Biochemist: The target is a CBS domain-containing protein: MNSVNQIMSKNVACVSSSQSIQEAAQLMSQHNVGSIPVVDNSQMKGIITDRDITLRTTAEGRESNTKVSDVMTSHVVSGSPDMSYEEASQMMAQNQIRRLPIVENGQLAGMVALGDLSVNQLSNDSAGSALSNISDQHK

The starting minibinder is: SNPAGEKLGPEDQPVVDILMTHPYLKREARRLVRAGRVREARRIVREGARMIRRKYRDNARAQFLAGMMERQLLRFVARNA

Co-folded model of the target and the binder:
């Protein structure tokens, strides 16, 4: 089955809700990403984005030691590990997001990037052909 | 509200277009192949890829991805013809 579990990144940089927006921004810089999942005690709590940080510091005058929980977006669009590539792609396109957190039982299981979906969906021809032959053995 | 997460930028739009177009083209190509209309199946695949290449003429990523989609779908048509 071609599910997001097969291609999701499992080594995901995260912050806790009690860490600072400075620490979140440092991770964004280090990993060249615009968003970081917020995870407390293995539970997915939200997403913090560079836009969230910019708006809270510039527009509201908050300092860089502001807690992630005060800035983050708590309403998270997420997928499940068994979601198909097509379902994930449609969800990401509909919600206009570049990276989709994958959550299982409230826990962050991984992260799927739109670019990785495209490459895997469009290059699966040779692997799909081999897998199709294997699947046909069970008809 | 707007969903959490890193928002798509203009540089992501070719990827979005490809991912939305690919399943449609594959489904239509499969239908045509099953109906014995293989030449028409190849034509819609080539036309779909051409439209994306034209929309993103100066975008190397878009040209690459459209080429990948076209090659994959033409191989799919050939295998099922």
């Amino acid at each position: 089955m071609n599910s997001v579990n097969q291609i999701m990144s499992k080594n995901v940089a995260c912050v806790s809700s009690s860490q600072s927006i400075q620490e979140a921004a440092q991770l964004m810089s280090q990993h060249n990403v615009g968003s970081i999942p917020v995870v407390d005690n293995s539970q997915m709590k939200g997403i913090i984005t560079d836009r969230d940080i910019t708006l809270r510091t510039t527009a509201e005058g908050r300092e860089s030691n502001t807690k992630v929980s005060d800035v983050m977006t708590s309403h998270v669009v997420s997928g499940s590990p068994d979601m198909s590539y097509e379902e994930a792609s449609q969800m990401m396109a509909q919600n206009q997001i570049r990276r989709l957190p994958i959550v299982e039982n409230g826990q962050l299981a991984g992260m799927v990037a739109l670019g990785d979906l495209s490459v895997n969906q469009l290059s699966n021809d040779s692997a799909g052909s081999a897998l199709s032959n294997i699947s046909d053995q069970h008809k | 509200s707007n969903p959490a997460g890193e928002k798509l930028g203009p540089e992501d739009q070719p990827v979005v277009d490809i991912l939305m177009t690919h399943p449609y083209l594959k489904r239509e190509a499969r239908r045509l192949v099953r109906a014995g209309r293989v030449r028409e199946a190849r034509r819609i695949v080539r036309e779909g890829a051409r439209m994306i290449r034209r929309k993103y003429r100066d975008n190397a990523r878009a040209q690459f991805l459209a080429g990948m989609m076209e090659r994959q779908l033409l191989r799919f048509v050939a295998r099922n013809a």

All structures and binding changes discussed here are predicted, not measured.

The first replacement is K7→P, at a binder loop lysine that grazes target Q96 and R98. Does it favour or disfavour binding?

Structural biologist: It favours predicted binding and gives the running best. Proline brushes those residues and target I97, while binder E6 gains hydrogen bonds to target S35. A stiffer loop may position E6 better.

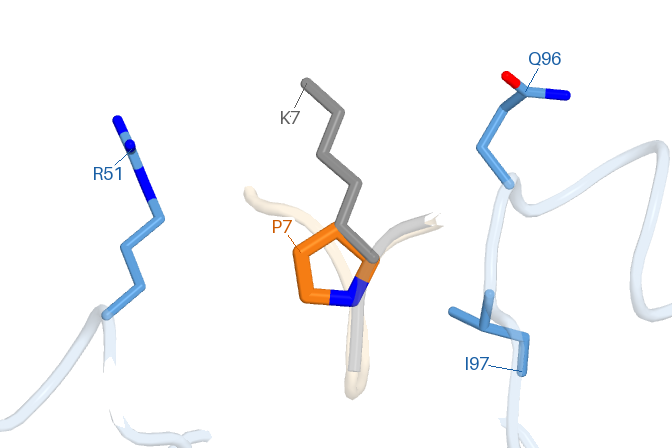
K7→P near target R51, Q96 and I97, with the old side chain gray, the new orange and target residues blue. Throughout, dashed lines are the polar contacts of just the one model drawn; the text counts only contacts that most of the models share.

Biochemist: P7→N replaces that lightly touching proline. Would you keep it or drop it?

Structural biologist: Drop it; predicted binding suffers. Asparagine skims the same residues, but binder E6 loses its bond to the target's S35 backbone, consistent with proline bracing the loop.

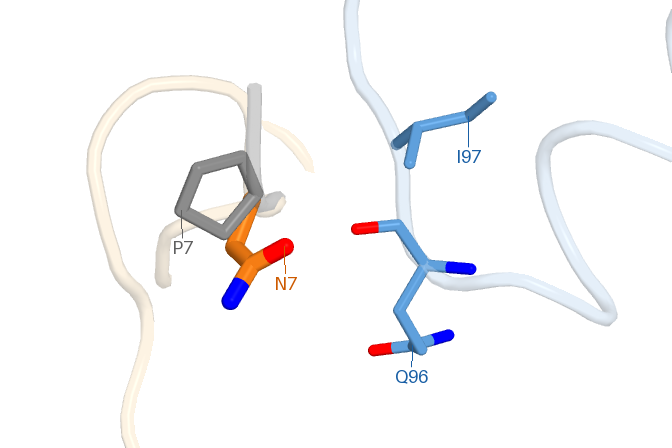
P7→N beside target Q96 and I97.

Biochemist: Binder N2, in the loop, just reaches target T73. What does N2→H do to the strength of the complex?

Structural biologist: Nothing notable is predicted, so asparagine stays. Histidine finds no lasting partner, suggesting this position contributes little.

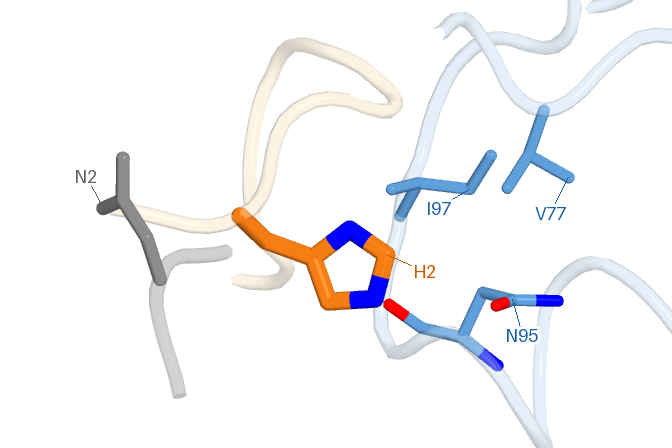
N2→H near target V77, N95 and I97, with the old binder overlaid on the new pose.

Biochemist: M68, in the binder's third helix, rests against target L122 and S123. Does M68→L make the binder less effective?

Structural biologist: No, it is predicted to bind more effectively and becomes the running best. Leucine keeps the same partners, so contacts alone don't explain the gain; perhaps its less flexible side chain is cheaper to immobilise.

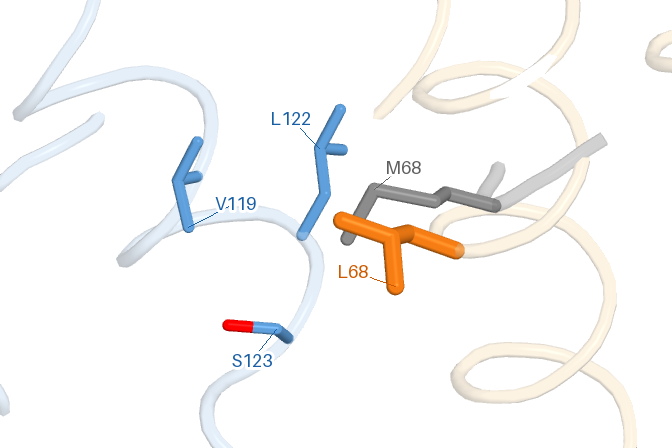
M68→L beside target V119, L122 and S123.

Biochemist: On that helix, Q72 touches target L122 and hydrogen-bonds to the backbone of Q121 and N124. True or false: Q72→N changes binding very little.

Structural biologist: False; computed binding deteriorates, and glutamine stays. Asparagine still touches target L122 but bonds to that residue's backbone instead. One carbon shorter, it probably cannot reach the original partners.

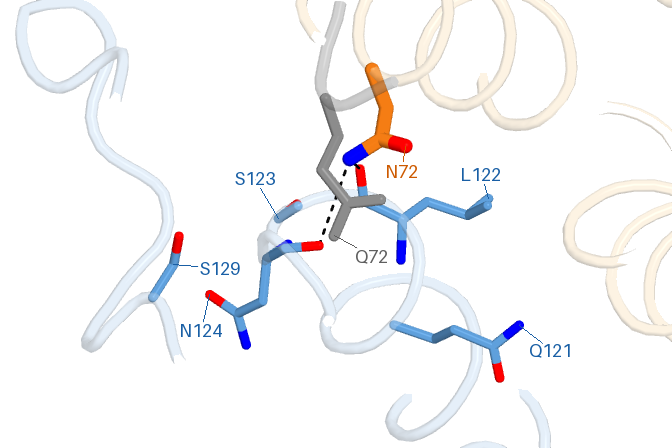
Q72→N among target Q121, L122, S123 and N124.

Biochemist: Binder L65, also in the third helix, lies against target S118 and L122. Does L65→A impair binding?

Structural biologist: Yes, predicted binding is severely impaired, so leucine stays. No reliable bound arrangement emerges to inspect, but alanine plausibly leaves a gap beside target L122.

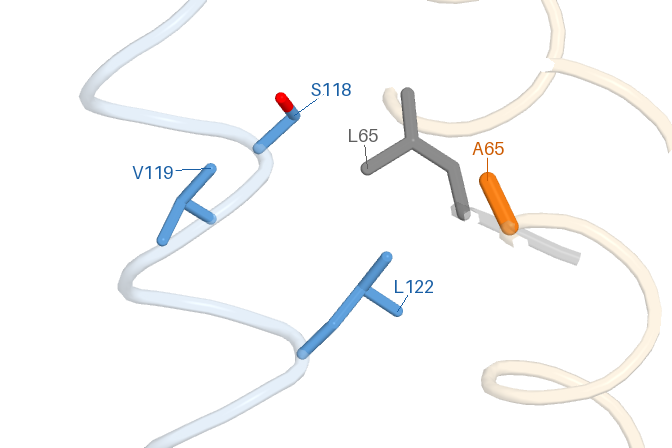
L65→A beside target S118, V119 and L122.

Biochemist: In the running best, binder N2 hydrogen-bonds to target R56. Does N2→W favour or disfavour binding?

Structural biologist: Neither, by prediction, so it isn't carried forward. Tryptophan bonds to target D52 and leans on D52, L55 and R56. Contacts from a presumably mobile chain end may bring little net benefit.

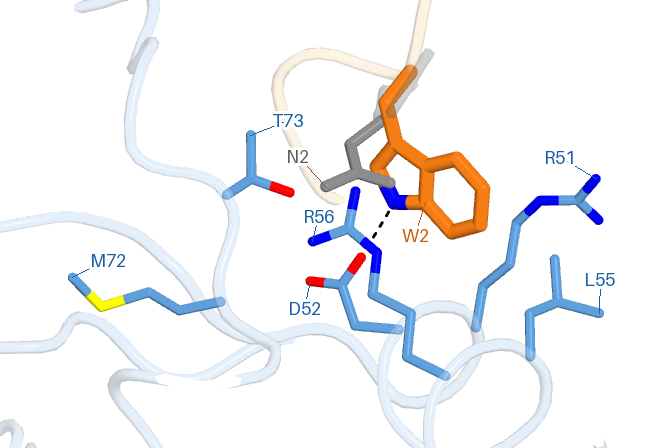
N2→W near target D52, L55 and R56.

Biochemist: H22, in the binder's first helix, hydrogen-bonds to target Q121 and touches L122. Would you keep H22→T?

Structural biologist: Drop it; modelled binding suffers badly. Threonine still meets target L122, but the hydrogen bond disappears, probably because its hydroxyl lacks histidine's reach. Binder L65 also loses target S118.

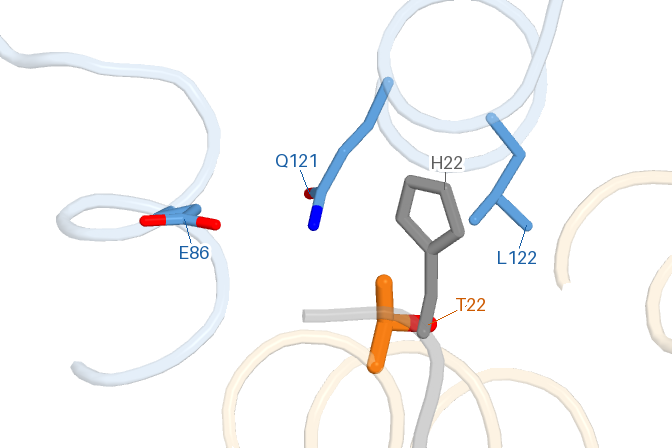
H22→T beside target E86, Q121 and L122.

Biochemist: F76, in the binder's third helix, only grazes target N133. What does F76→A do to the complex's strength?

Structural biologist: Nothing notable in the predictions; the running best stands. Alanine and binder R30 contact target L131, and binder K26 gains a salt bridge to target E86. The ring seems dispensable, though these contacts might offset its loss.

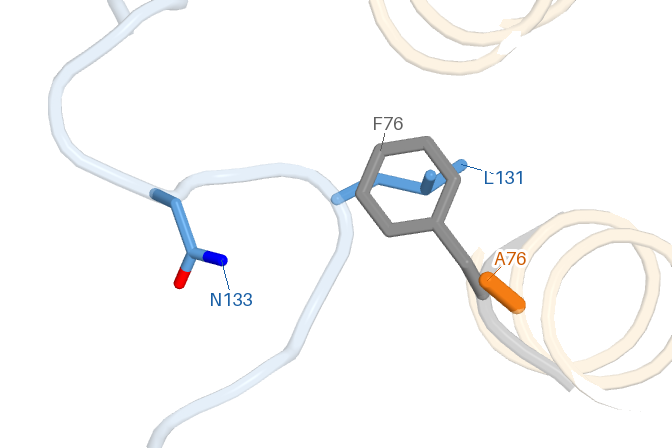
F76→A near target L131 and N133.

Biochemist: Binder loop residue E6 nestles against target G34, S35, R98 and R99, hydrogen-bonding to G34, S35 and the R98 backbone and forming a salt bridge with R99. Does E6→Y render the binder less effective?

Structural biologist: Yes, it is expected to be far less effective, so glutamate stays. The binder shifts, and tyrosine merely brushes target R98. A bulky neutral ring apparently cannot stand in for a carboxylate at this polar site.

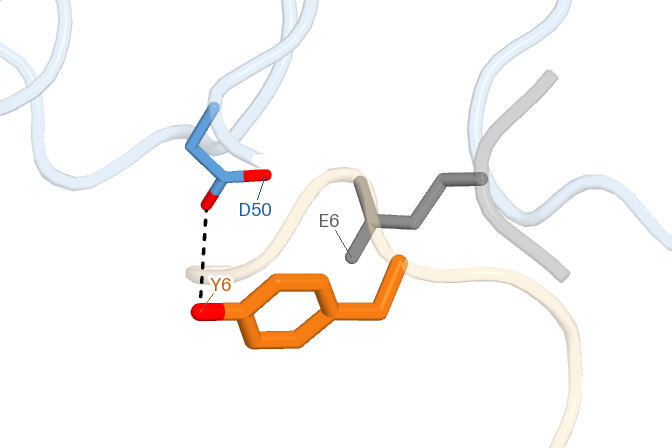
E6→Y near target D50, with the old binder overlaid on the new pose.

Biochemist: Back to binder H22, which bonds to target Q121 and touches L122. True or false: H22→I hardly changes binding.

Structural biologist: False; predicted binding deteriorates sharply, and histidine stays. Isoleucine retains target L122, but its side chain cannot hydrogen-bond. Binder L19 and M20 also lose their packing against target Q121 and Q90, respectively. As with threonine, hydrophobic contact alone seems insufficient.

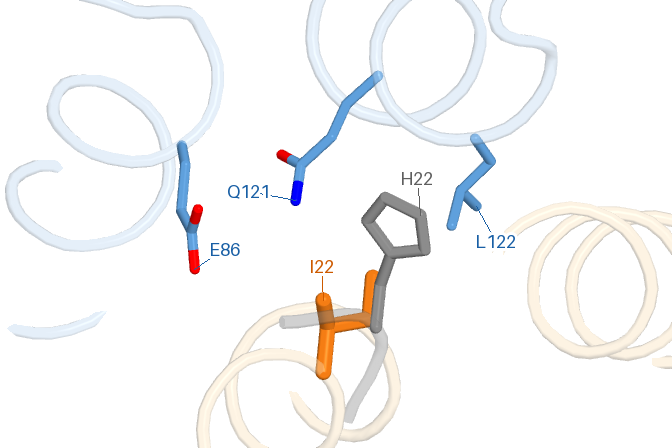
H22→I beside target E86, Q121 and L122.

Biochemist: L19, in the binder's first helix, sits among target S89, L114, S118 and Q121. Does L19→E impair binding?

Structural biologist: Yes, computed binding is greatly impaired, so leucine stays. Glutamate hydrogen-bonds to target S89 and S118, but the binder moves, and its D12, I18 and M20 lose packing contacts. The new bonds probably cannot repay the cost of burying a charge.

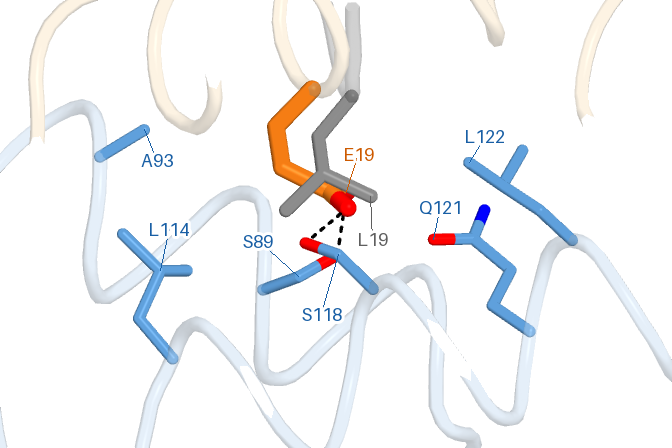
L19→E among target S89, L114, S118 and Q121.

Biochemist: E6→L replaces the binder glutamate that engages target G34, S35, R98 and R99. Does this step favour binding?

Structural biologist: It strongly disfavours predicted binding and is dropped. The binder shifts, leaving leucine in glancing contact with target G34, D50 and R98. Since leucine is smaller than tyrosine, the shared problem is probably the missing carboxylate.

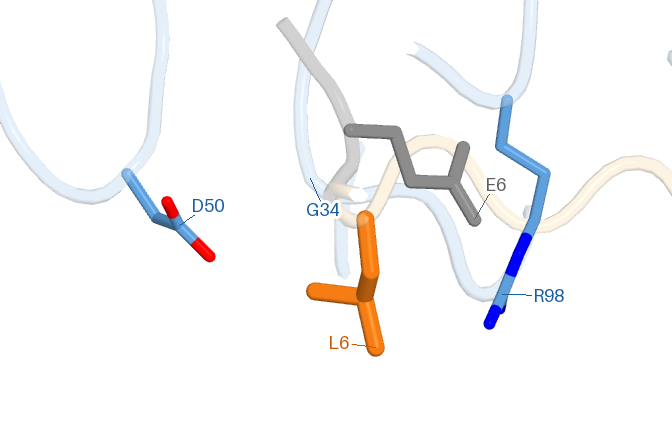
E6→L near target G34, D50 and R98, with the old binder overlaid on the new pose.

Biochemist: I18, in the binder's first helix, leans on target L122. Would you keep or drop I18→F?

Structural biologist: Drop it; expected binding suffers heavily. The binder cannot be placed with confidence, so the cause is uncertain. The larger ring may crowd the side chains around target L122.

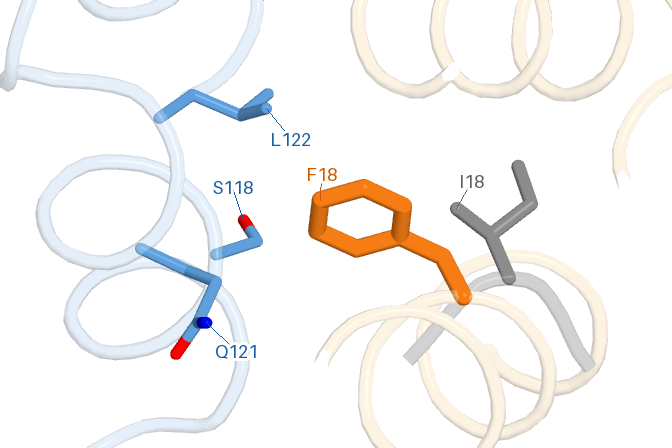
I18→F beside target S118, Q121 and L122.

Biochemist: Binder Q72 touches target L122 and bonds to the Q121 and N124 backbone. What does Q72→R do to the complex?

Structural biologist: It weakens it greatly in the predictions, so glutamine stays. Arginine loses those bonds and only skims target L122, S123 and D125, despite the aspartate's opposite charge. Together with asparagine, this suggests the site suits glutamine's particular reach.

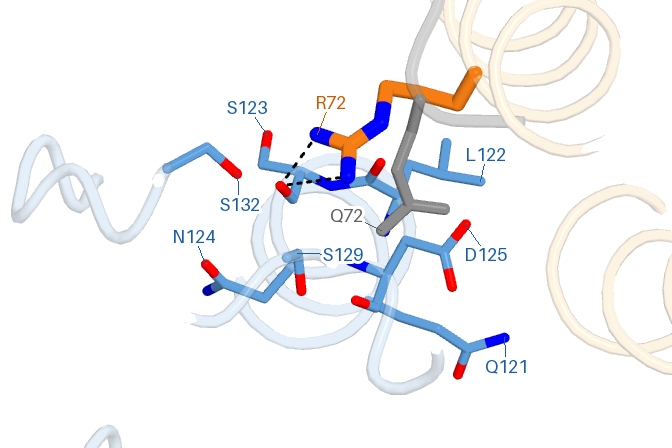
Q72→R among target Q121, L122, S123, N124 and D125.

Biochemist: P23, in the binder's first helix, contacts target E86. Does P23→I make the binder less effective?

Structural biologist: No, it is predicted to be far more effective and becomes the running best. Isoleucine reaches target Q90 as well as E86. Binder V16 picks up target L114, while binder L19 trades that contact for target L122 and a backbone hydrogen bond to Q121. Removing proline may regularise the helix, and the larger side chain may add packing.

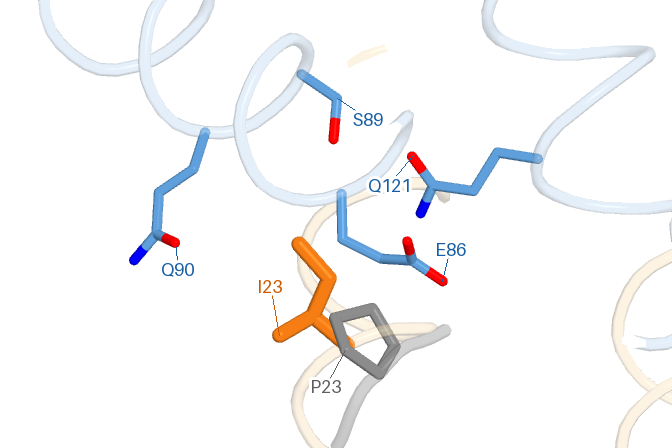
P23→I beside target E86, S89, Q90 and Q121.

Biochemist: Which design is best overall?

Structural biologist: The one carrying K7→P, M68→L and P23→I, predicted to bind far better than the start: SNPAGEPLGPEDQPVVDILMTHIYLKREARRLVRAGRVREARRIVREGARMIRRKYRDNARAQFLAGLMERQLLRFVARNA

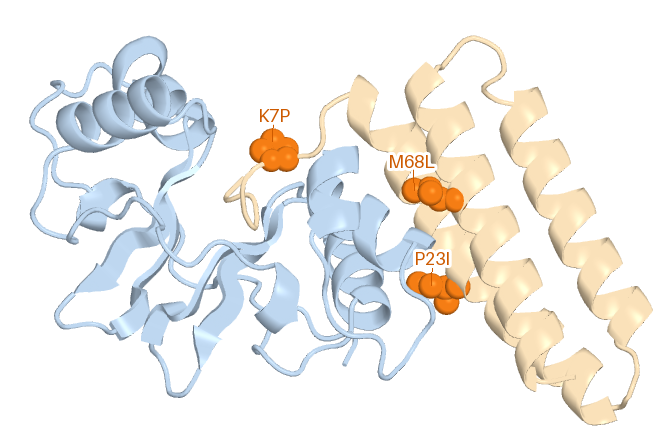
The final complex, with the target pale blue, the binder pale orange and side chains differing from the start as orange spheres.

Biochemist: What does this target want from a binder?

Structural biologist: The predictions favour a polar anchor and a closely fitted hydrophobic patch. The anchor is binder E6, engaging target G34, S35, R98 and R99, with proline preferred beside it at 7. Binder E11 and D12 pair with target R98, and binder R75 and R79 with target D125, though no step tests them.

Around target L122, the favoured binder residues are isoleucine at 18 and leucines at 19, 65 and 68, with histidine at 22 and glutamine at 72 supplying hydrogen bonds. Isoleucine at binder 23 extends the packing to target Q90, while the replacements at binder 2 and 76 matter little.

In the binder, the predictions argue against losing the carboxylate at 6, an aromatic ring at 18, a negative charge at 19, losing the hydrogen bond at 22, proline at 23, shrinking 65, and a shorter or longer side chain at 72.